The target is an intracellular proteinase inhibitor BsuPI domain-containing protein from Roseisolibacter, or possibly one domain of it.

Target sequence: MFACGGPLPHVGGELLATVRPGTPDSAKASSAGATHAPRPHRARGDTLVGAALSVHTEDGVEFALAVENPGKHRVELSFPDGRTKEFVVYDAAGHEVWRWSRGRLFTQNMQTKMLASGDSVVYAERWAAPAPGRYTVVAQLRSANYPIVKQSAFVVPATPATGAVAQLAAH

The binder is a 73-residue minibinder, which starts as: MPFSEGGTYTVTYEKPDSDDGRTYTYKFKIAVVDLSSRSTRLKLYDDDDDDEEERIYEVEWDDDGLNARIRRV

Folding the sequences together gives this model.
Amino acid sequence: MFACGGPLPHVGGELLATVRPGTPDSAKASSAGATHAPRPHRARGDTLVGAALSVHTEDGVEFALAVENPGKHRVELSFPDGRTKEFVVYDAAGHEVWRWSRGRLFTQNMQTKMLASGDSVVYAERWAAPAPGRYTVVAQLRSANYPIVKQSAFVVPATPATGAVAQLAAH
Amino acid sequence: MPFSEGGTYTVTYEKPDSDDGRTYTYKFKIAVVDLSSRSTRLKLYDDDDDDEEERIYEVEWDDDGLNARIRRV
């Protein structure tokens, strides 16, 4: 019986896996959400939605959150507003240094995105001119019925791939 | 694009705060002045009603029409 595929609520914060740097077990924080997988039988999914976060640092930093529907039925991702995704970057000290939504206007209407069987969608955004350093990105799909949080550590090198200008400036 | 010329809508704005590095969410009303294939001109009304300053902003929408960046604020 799976008639309850309805608005599995953002049951208040229960789906908020905080993965920011500075969580209690920062070395293991990436998997911390599993211990709070509250399974009181309201399995959020009659359908499993897969997700992967990739980070590419060759020209600025590109973050890509890929969301896939490996099941045999279509999935409709429901969003409360136009901020369907978010990327937040923290530096090694745990300070937020970039956020994709910064400086943007978002619609307030509910949105849906249909994801056919076997299809995927990629939410990709770019952080154009990061300073060199070590960072952690937290990526979110801000879906009401299929919320996703992923994080990844990455390094922005001091020397860009195409130039030594950063080395000269660092002198 | 979810907007029509002459329409009024509520949007949220993610405003950066340069002092603490955090981003704050504000709610605004907008009135769409005109549309083009690449940009939209709109009026932005503050929820504070002390002095409603009517200003025209040019914004660029993303491909989905769900968010926009303000140009020449």

The site centers on target residues R99 to Q108, a mix of strand and loop in which the charged R102 and R104 precede the hydrophobic L105 and F106. Target G82, R83 and Q111 also contribute. The binder's first and fifth strands both form backbone hydrogen bonds with the central stretch.

All structures and outcomes here come from computation, with nothing measured in the lab. Each mutant is compared with the incumbent, the best design so far.

Problem. Does E to W at position 14, in the binder's first strand, undermine what the incumbent already does well?

Solution. Yes, it is predicted to undermine it. Binder E14 forms a salt bridge with target R83, rests against S101 and F106, and makes backbone hydrogen bonds with G103 and R104. The mutant cannot be placed reliably on the target, so its contacts are unknown. Tryptophan may be too bulky here. The edit is dropped.

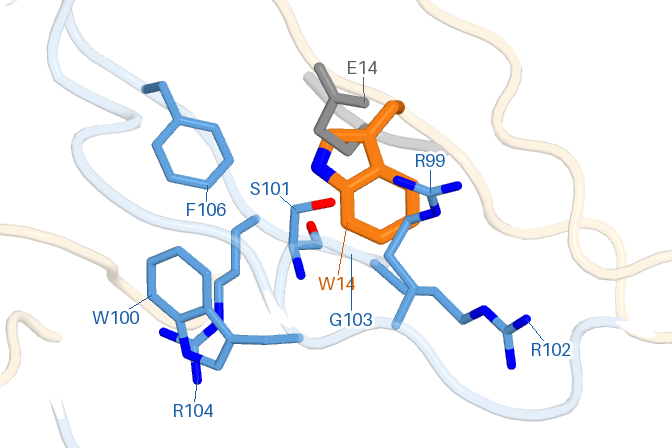
E to W at position 14, with the mutant laid onto the earlier pose near target R99 to R104 and F106 (old side chain gray, new one orange, target blue). Here and below, any dashes link polar atoms that lie close in one sampled model; the description keeps to bonds found in a majority of the models.

Problem. Choose one label for E to V at position 14: beneficial, detrimental or neutral.

Solution. Beneficial, by a large predicted margin. Binder V14 gives up the R83 salt bridge and the F106 contact, keeps the backbone bonds, and nestles against target S101 and R102. Nearby, binder P16 moves its contact from R102 to G103, and binder S18 gains a hydrogen bond to R102 involving the backbone. Valine is compact and favors strands, so it plausibly supports the pairing better than glutamate or tryptophan. This mutant becomes the incumbent.

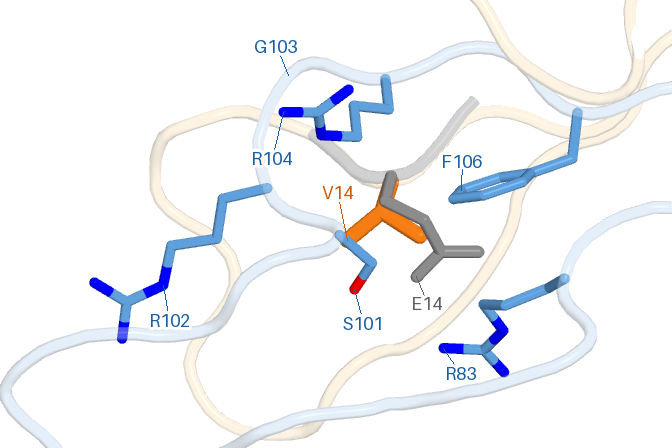
E to V at position 14, with target R83, S101 to R104 and F106.

Problem. Suppose someone swaps in D to N at position 20, in a binder loop. Is that an upgrade?

Solution. No, a predicted downgrade. Both side chains only graze target E96 and R99, and the pose shifts. Removing a negative charge near R99 could cost some attraction, but the contacts do not establish this. D20 stays.

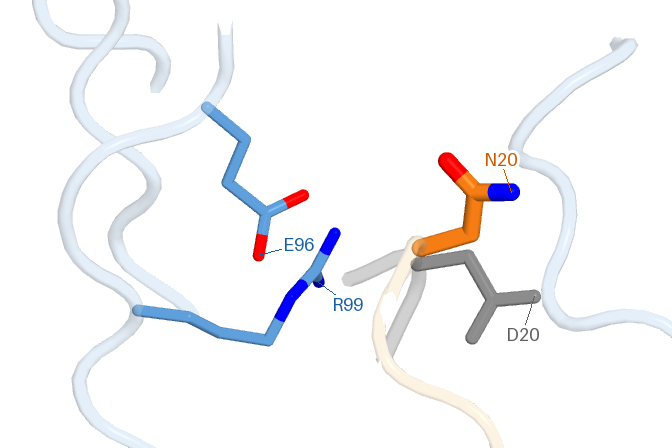
D to N at position 20, with the old binder laid onto the new pose beside target E96 and R99.

Problem. Explain what D to N at position 19, in the same loop, does to binding.

Solution. It leaves predicted binding about unchanged. Binder D19 brushes target E96, while N19 brushes E96 and R102 in a shifted pose. Such marginal contacts seem to make the charge unimportant here. The incumbent stands.

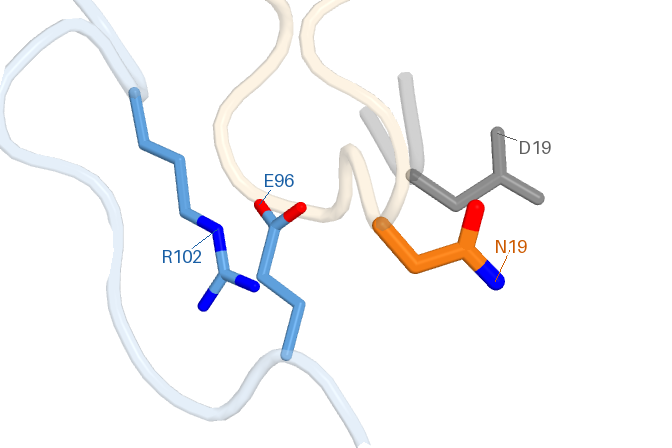
D to N at position 19, with target E96 and R102.

Problem. What does G to A at position 65, in the loop before the binder's fifth strand, do to the strength of the complex?

Solution. It weakens the modelled complex. Either residue has only a faint contact with target T107, so the contacts offer no explanation. Glycine can adopt backbone angles that alanine resists, and this loop may need them. G65 is retained.

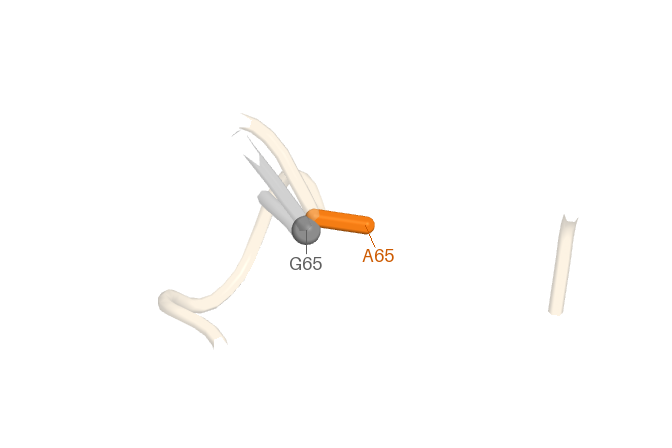
G to A at position 65, with no target residue close enough to draw.

Problem. Does R to E at position 69, in the fifth strand, undermine the incumbent's hold on the target?

Solution. Yes, the prediction is that it does. Binder R69 lies against target R104 despite their shared positive charge. Glutamate might seem a natural partner, yet E69 forms no salt bridge and only skims G103 and R104. The packing of arginine's long side chain apparently outweighs the repulsion. R69 stays.

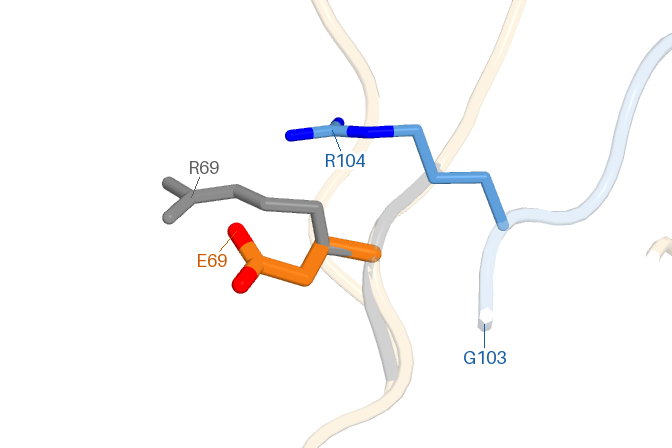
R to E at position 69, with target G103 and R104.

Problem. Is S to Y at loop position 18 beneficial, detrimental or neutral?

Solution. Detrimental, as computed. The bond from binder S18 to target R102 disappears, and Y18 finds no stable partner. As the pose shifts, binder T10, P16 and R69 lose their packing with target Q108, G103 and R104 respectively, although V14 reaches F106. The large ring probably disturbs how the loop sits. The edit is discarded.

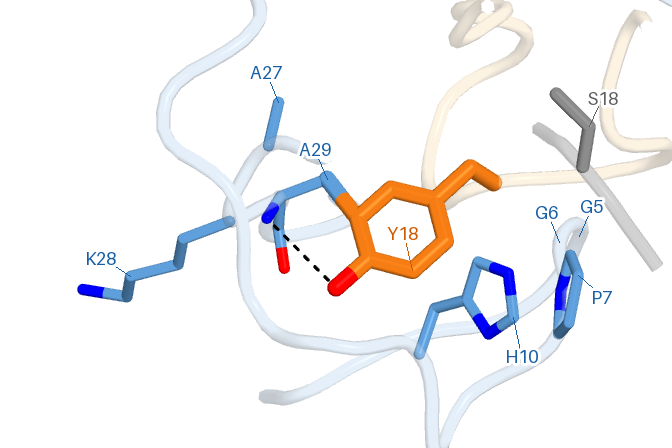
S to Y at position 18, with the old binder laid onto the new pose near target G5 to P7, H10 and A27 to A29.

Problem. Would swapping in D to I at position 19 be an upgrade?

Solution. No, the prediction is more of a wash. Like asparagine, isoleucine adds a glancing contact with target R102 to the one with E96, and the pose shifts. Charged, polar and hydrophobic residues fare alike, suggesting that this position contributes little. D19 remains.

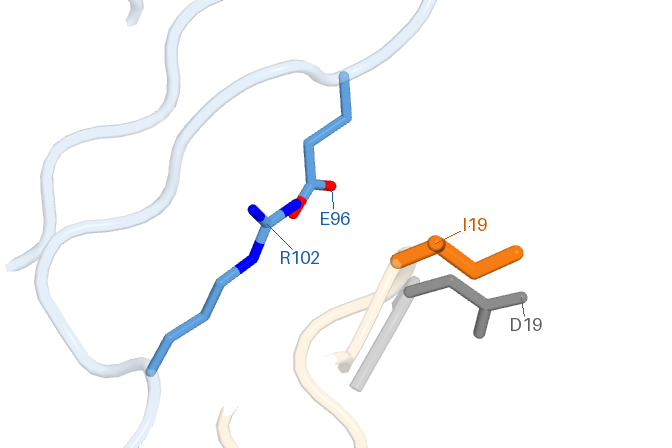
D to I at position 19, with the old binder laid onto the new pose beside target E96 and R102.

Problem. Explain how L to I at position 42, in the binder's third strand, affects binding.

Solution. Predicted binding stays much the same. The pose shifts, but both residues sit at the fringe of target L105. Moving the branch point of a hydrophobic side chain probably matters little with so light a contact. The incumbent is kept.

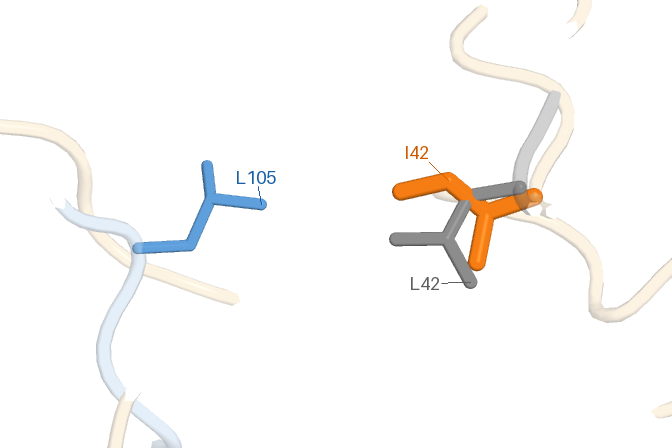
L to I at position 42, with the old binder laid onto the new pose beside target L105.

Problem. What does K to Y at position 15, just past the first strand, do to the strength of the complex?

Solution. It is predicted to weaken it. Tyrosine, like lysine, makes only passing contact with target R102 and G103. The pose shifts and binder V14 picks up F106, but neither change clearly accounts for the decline. K15 stays.

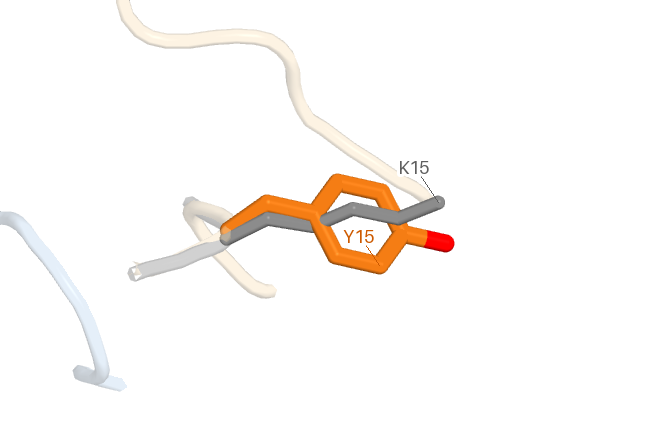
K to Y at position 15, with no target residue close enough to draw.

Problem. Does V to L at position 11, in the first strand, undermine what the incumbent does well?

Solution. No, it is predicted to build on it. In the incumbent, binder V11 lies against target L105 and F106. Leucine keeps these contacts and extends to T107, so its longer side chain probably covers this largely hydrophobic patch more fully. The mutant, carrying L11 and V14, becomes the incumbent.

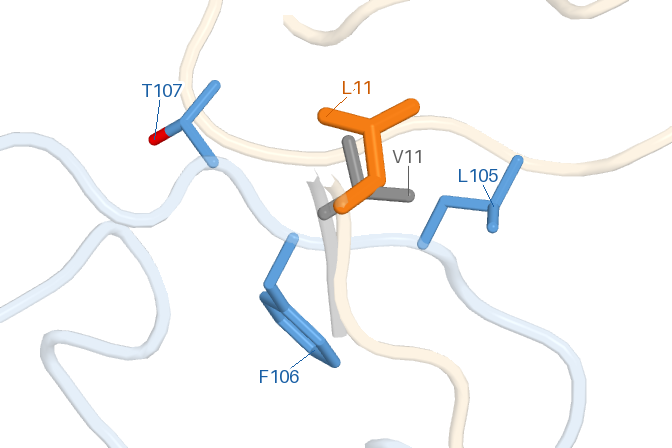
V to L at position 11, with the old binder laid onto the new pose beside target L105, F106 and T107.

Problem. Label D to S at position 20 as beneficial, detrimental or neutral.

Solution. Detrimental in the prediction. Where binder D20 grazes target E96 and R99, S20 gains a hydrogen bond to R99 involving the backbone. Binder T12 trades packing with Q108 for a hydrogen bond, and V14 reaches F106. New bonds evidently do not guarantee improvement. Serine and asparagine both remove the negative charge, which may help near R99 or shape the loop. D20 stays.

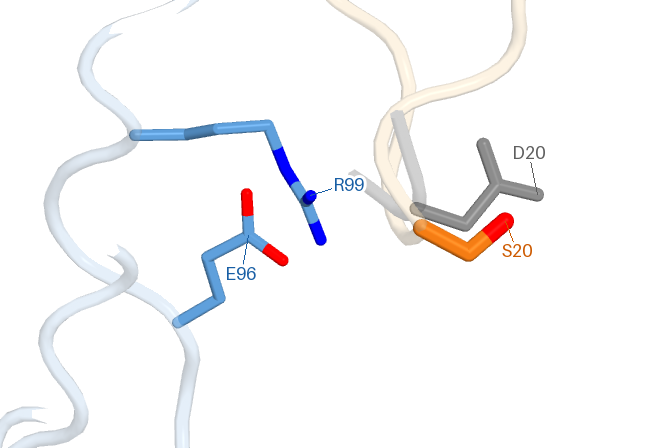
D to S at position 20, with target E96 and R99.

Problem. Suppose someone makes the edit Y to L at position 13, in the first strand. Is that an upgrade?

Solution. No, a large predicted downgrade. Binder Y13 spreads across target G103, R104 and L105, whereas the mutant has no trustworthy placement. A flat aromatic ring can lie over the backbone that a glycine leaves exposed, and leucine probably cannot replace that surface. Y13 is retained.

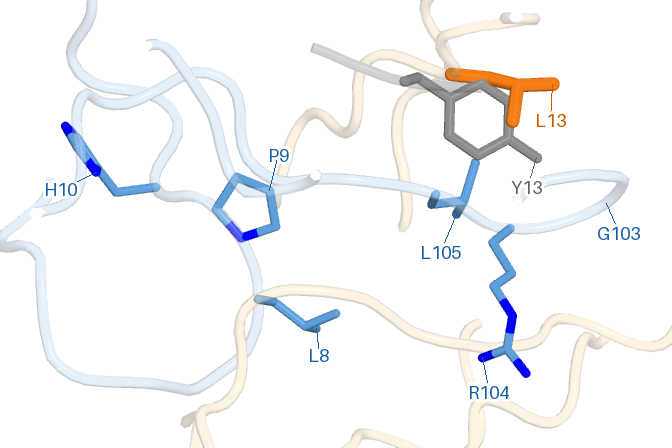
Y to L at position 13, with target L8 to H10 and G103 to L105.

Problem. Explain what I to V at position 70, in the fifth strand, does to binding.

Solution. It enhances predicted binding. Binder I70 contacts target L105. V70 keeps that contact, also meets G103 and forms a backbone hydrogen bond with it, while binder T10 loses its packing with Q108. Trimming a methyl group may let the strand draw closer and extend its pairing. This mutant becomes the incumbent.

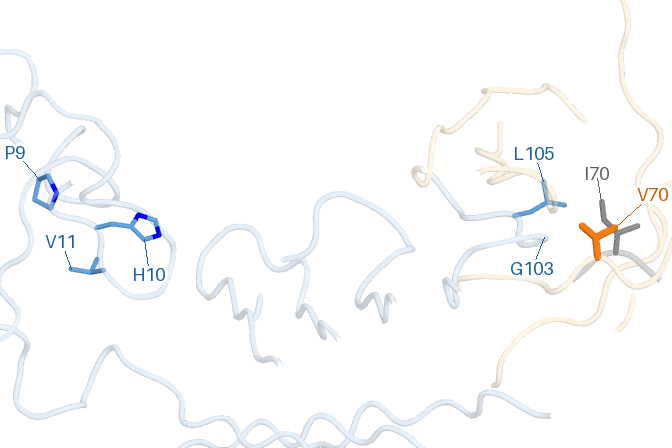
I to V at position 70, with target P9 to V11, G103 and L105.

Problem. What does T to I at loop position 23 do to the strength of the complex?

Solution. It weakens the computed complex. Both residues lie at the edge of target R83's reach, so the contacts leave the result unexplained. A polar hydroxyl may suit this loop better than extra hydrocarbon. T23 stays.

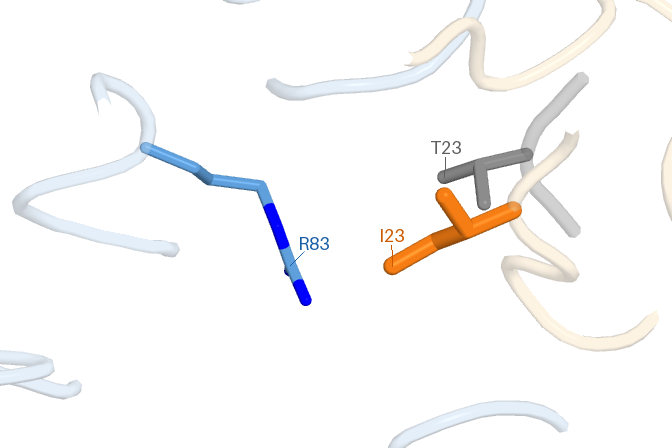
T to I at position 23, with target R83.

The best design overall carries V to L at position 11, E to V at position 14 and I to V at position 70. Its predicted binding is far better than the starting design's, and its interface is modelled with confidence.

Final sequence: MPFSEGGTYTLTYVKPDSDDGRTYTYKFKIAVVDLSSRSTRLKLYDDDDDDEEERIYEVEWDDDGLNARVRRV

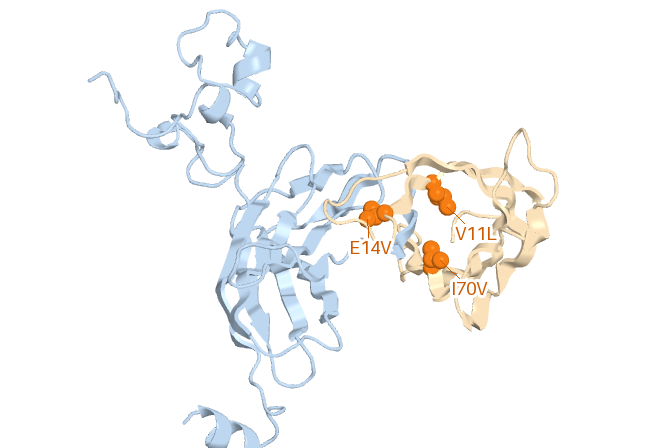
The whole final complex, with the target pale blue, the binder pale orange and the changed side chains as orange spheres.

Against this target, the predictions favor backbone pairing with G103 to T107, supplied by binder positions 12, 14, 66, 68 and 70. Compact valines suit positions 14 and 70, the longer leucine suits 11, and tyrosine at 13 covers target G103 to L105. Binder F28 also meets L105, W61 meets T107, and N67 lies against W100 and F106 while hydrogen bonding to R104, though these three go untested.

The predictions also favor keeping binder R69 beside target R104, along with a small serine at 18, lysine at 15, aspartate at 20, threonine at 23 and glycine at 65. Positions 19 and 42 tolerate the edits tried. The edits to avoid include bulky rings at 14, 15 or 18, leucine in place of the ring at 13, and charge reversal at 69. In these models, close fit along the paired strands appears to count for more than pairing opposite charges.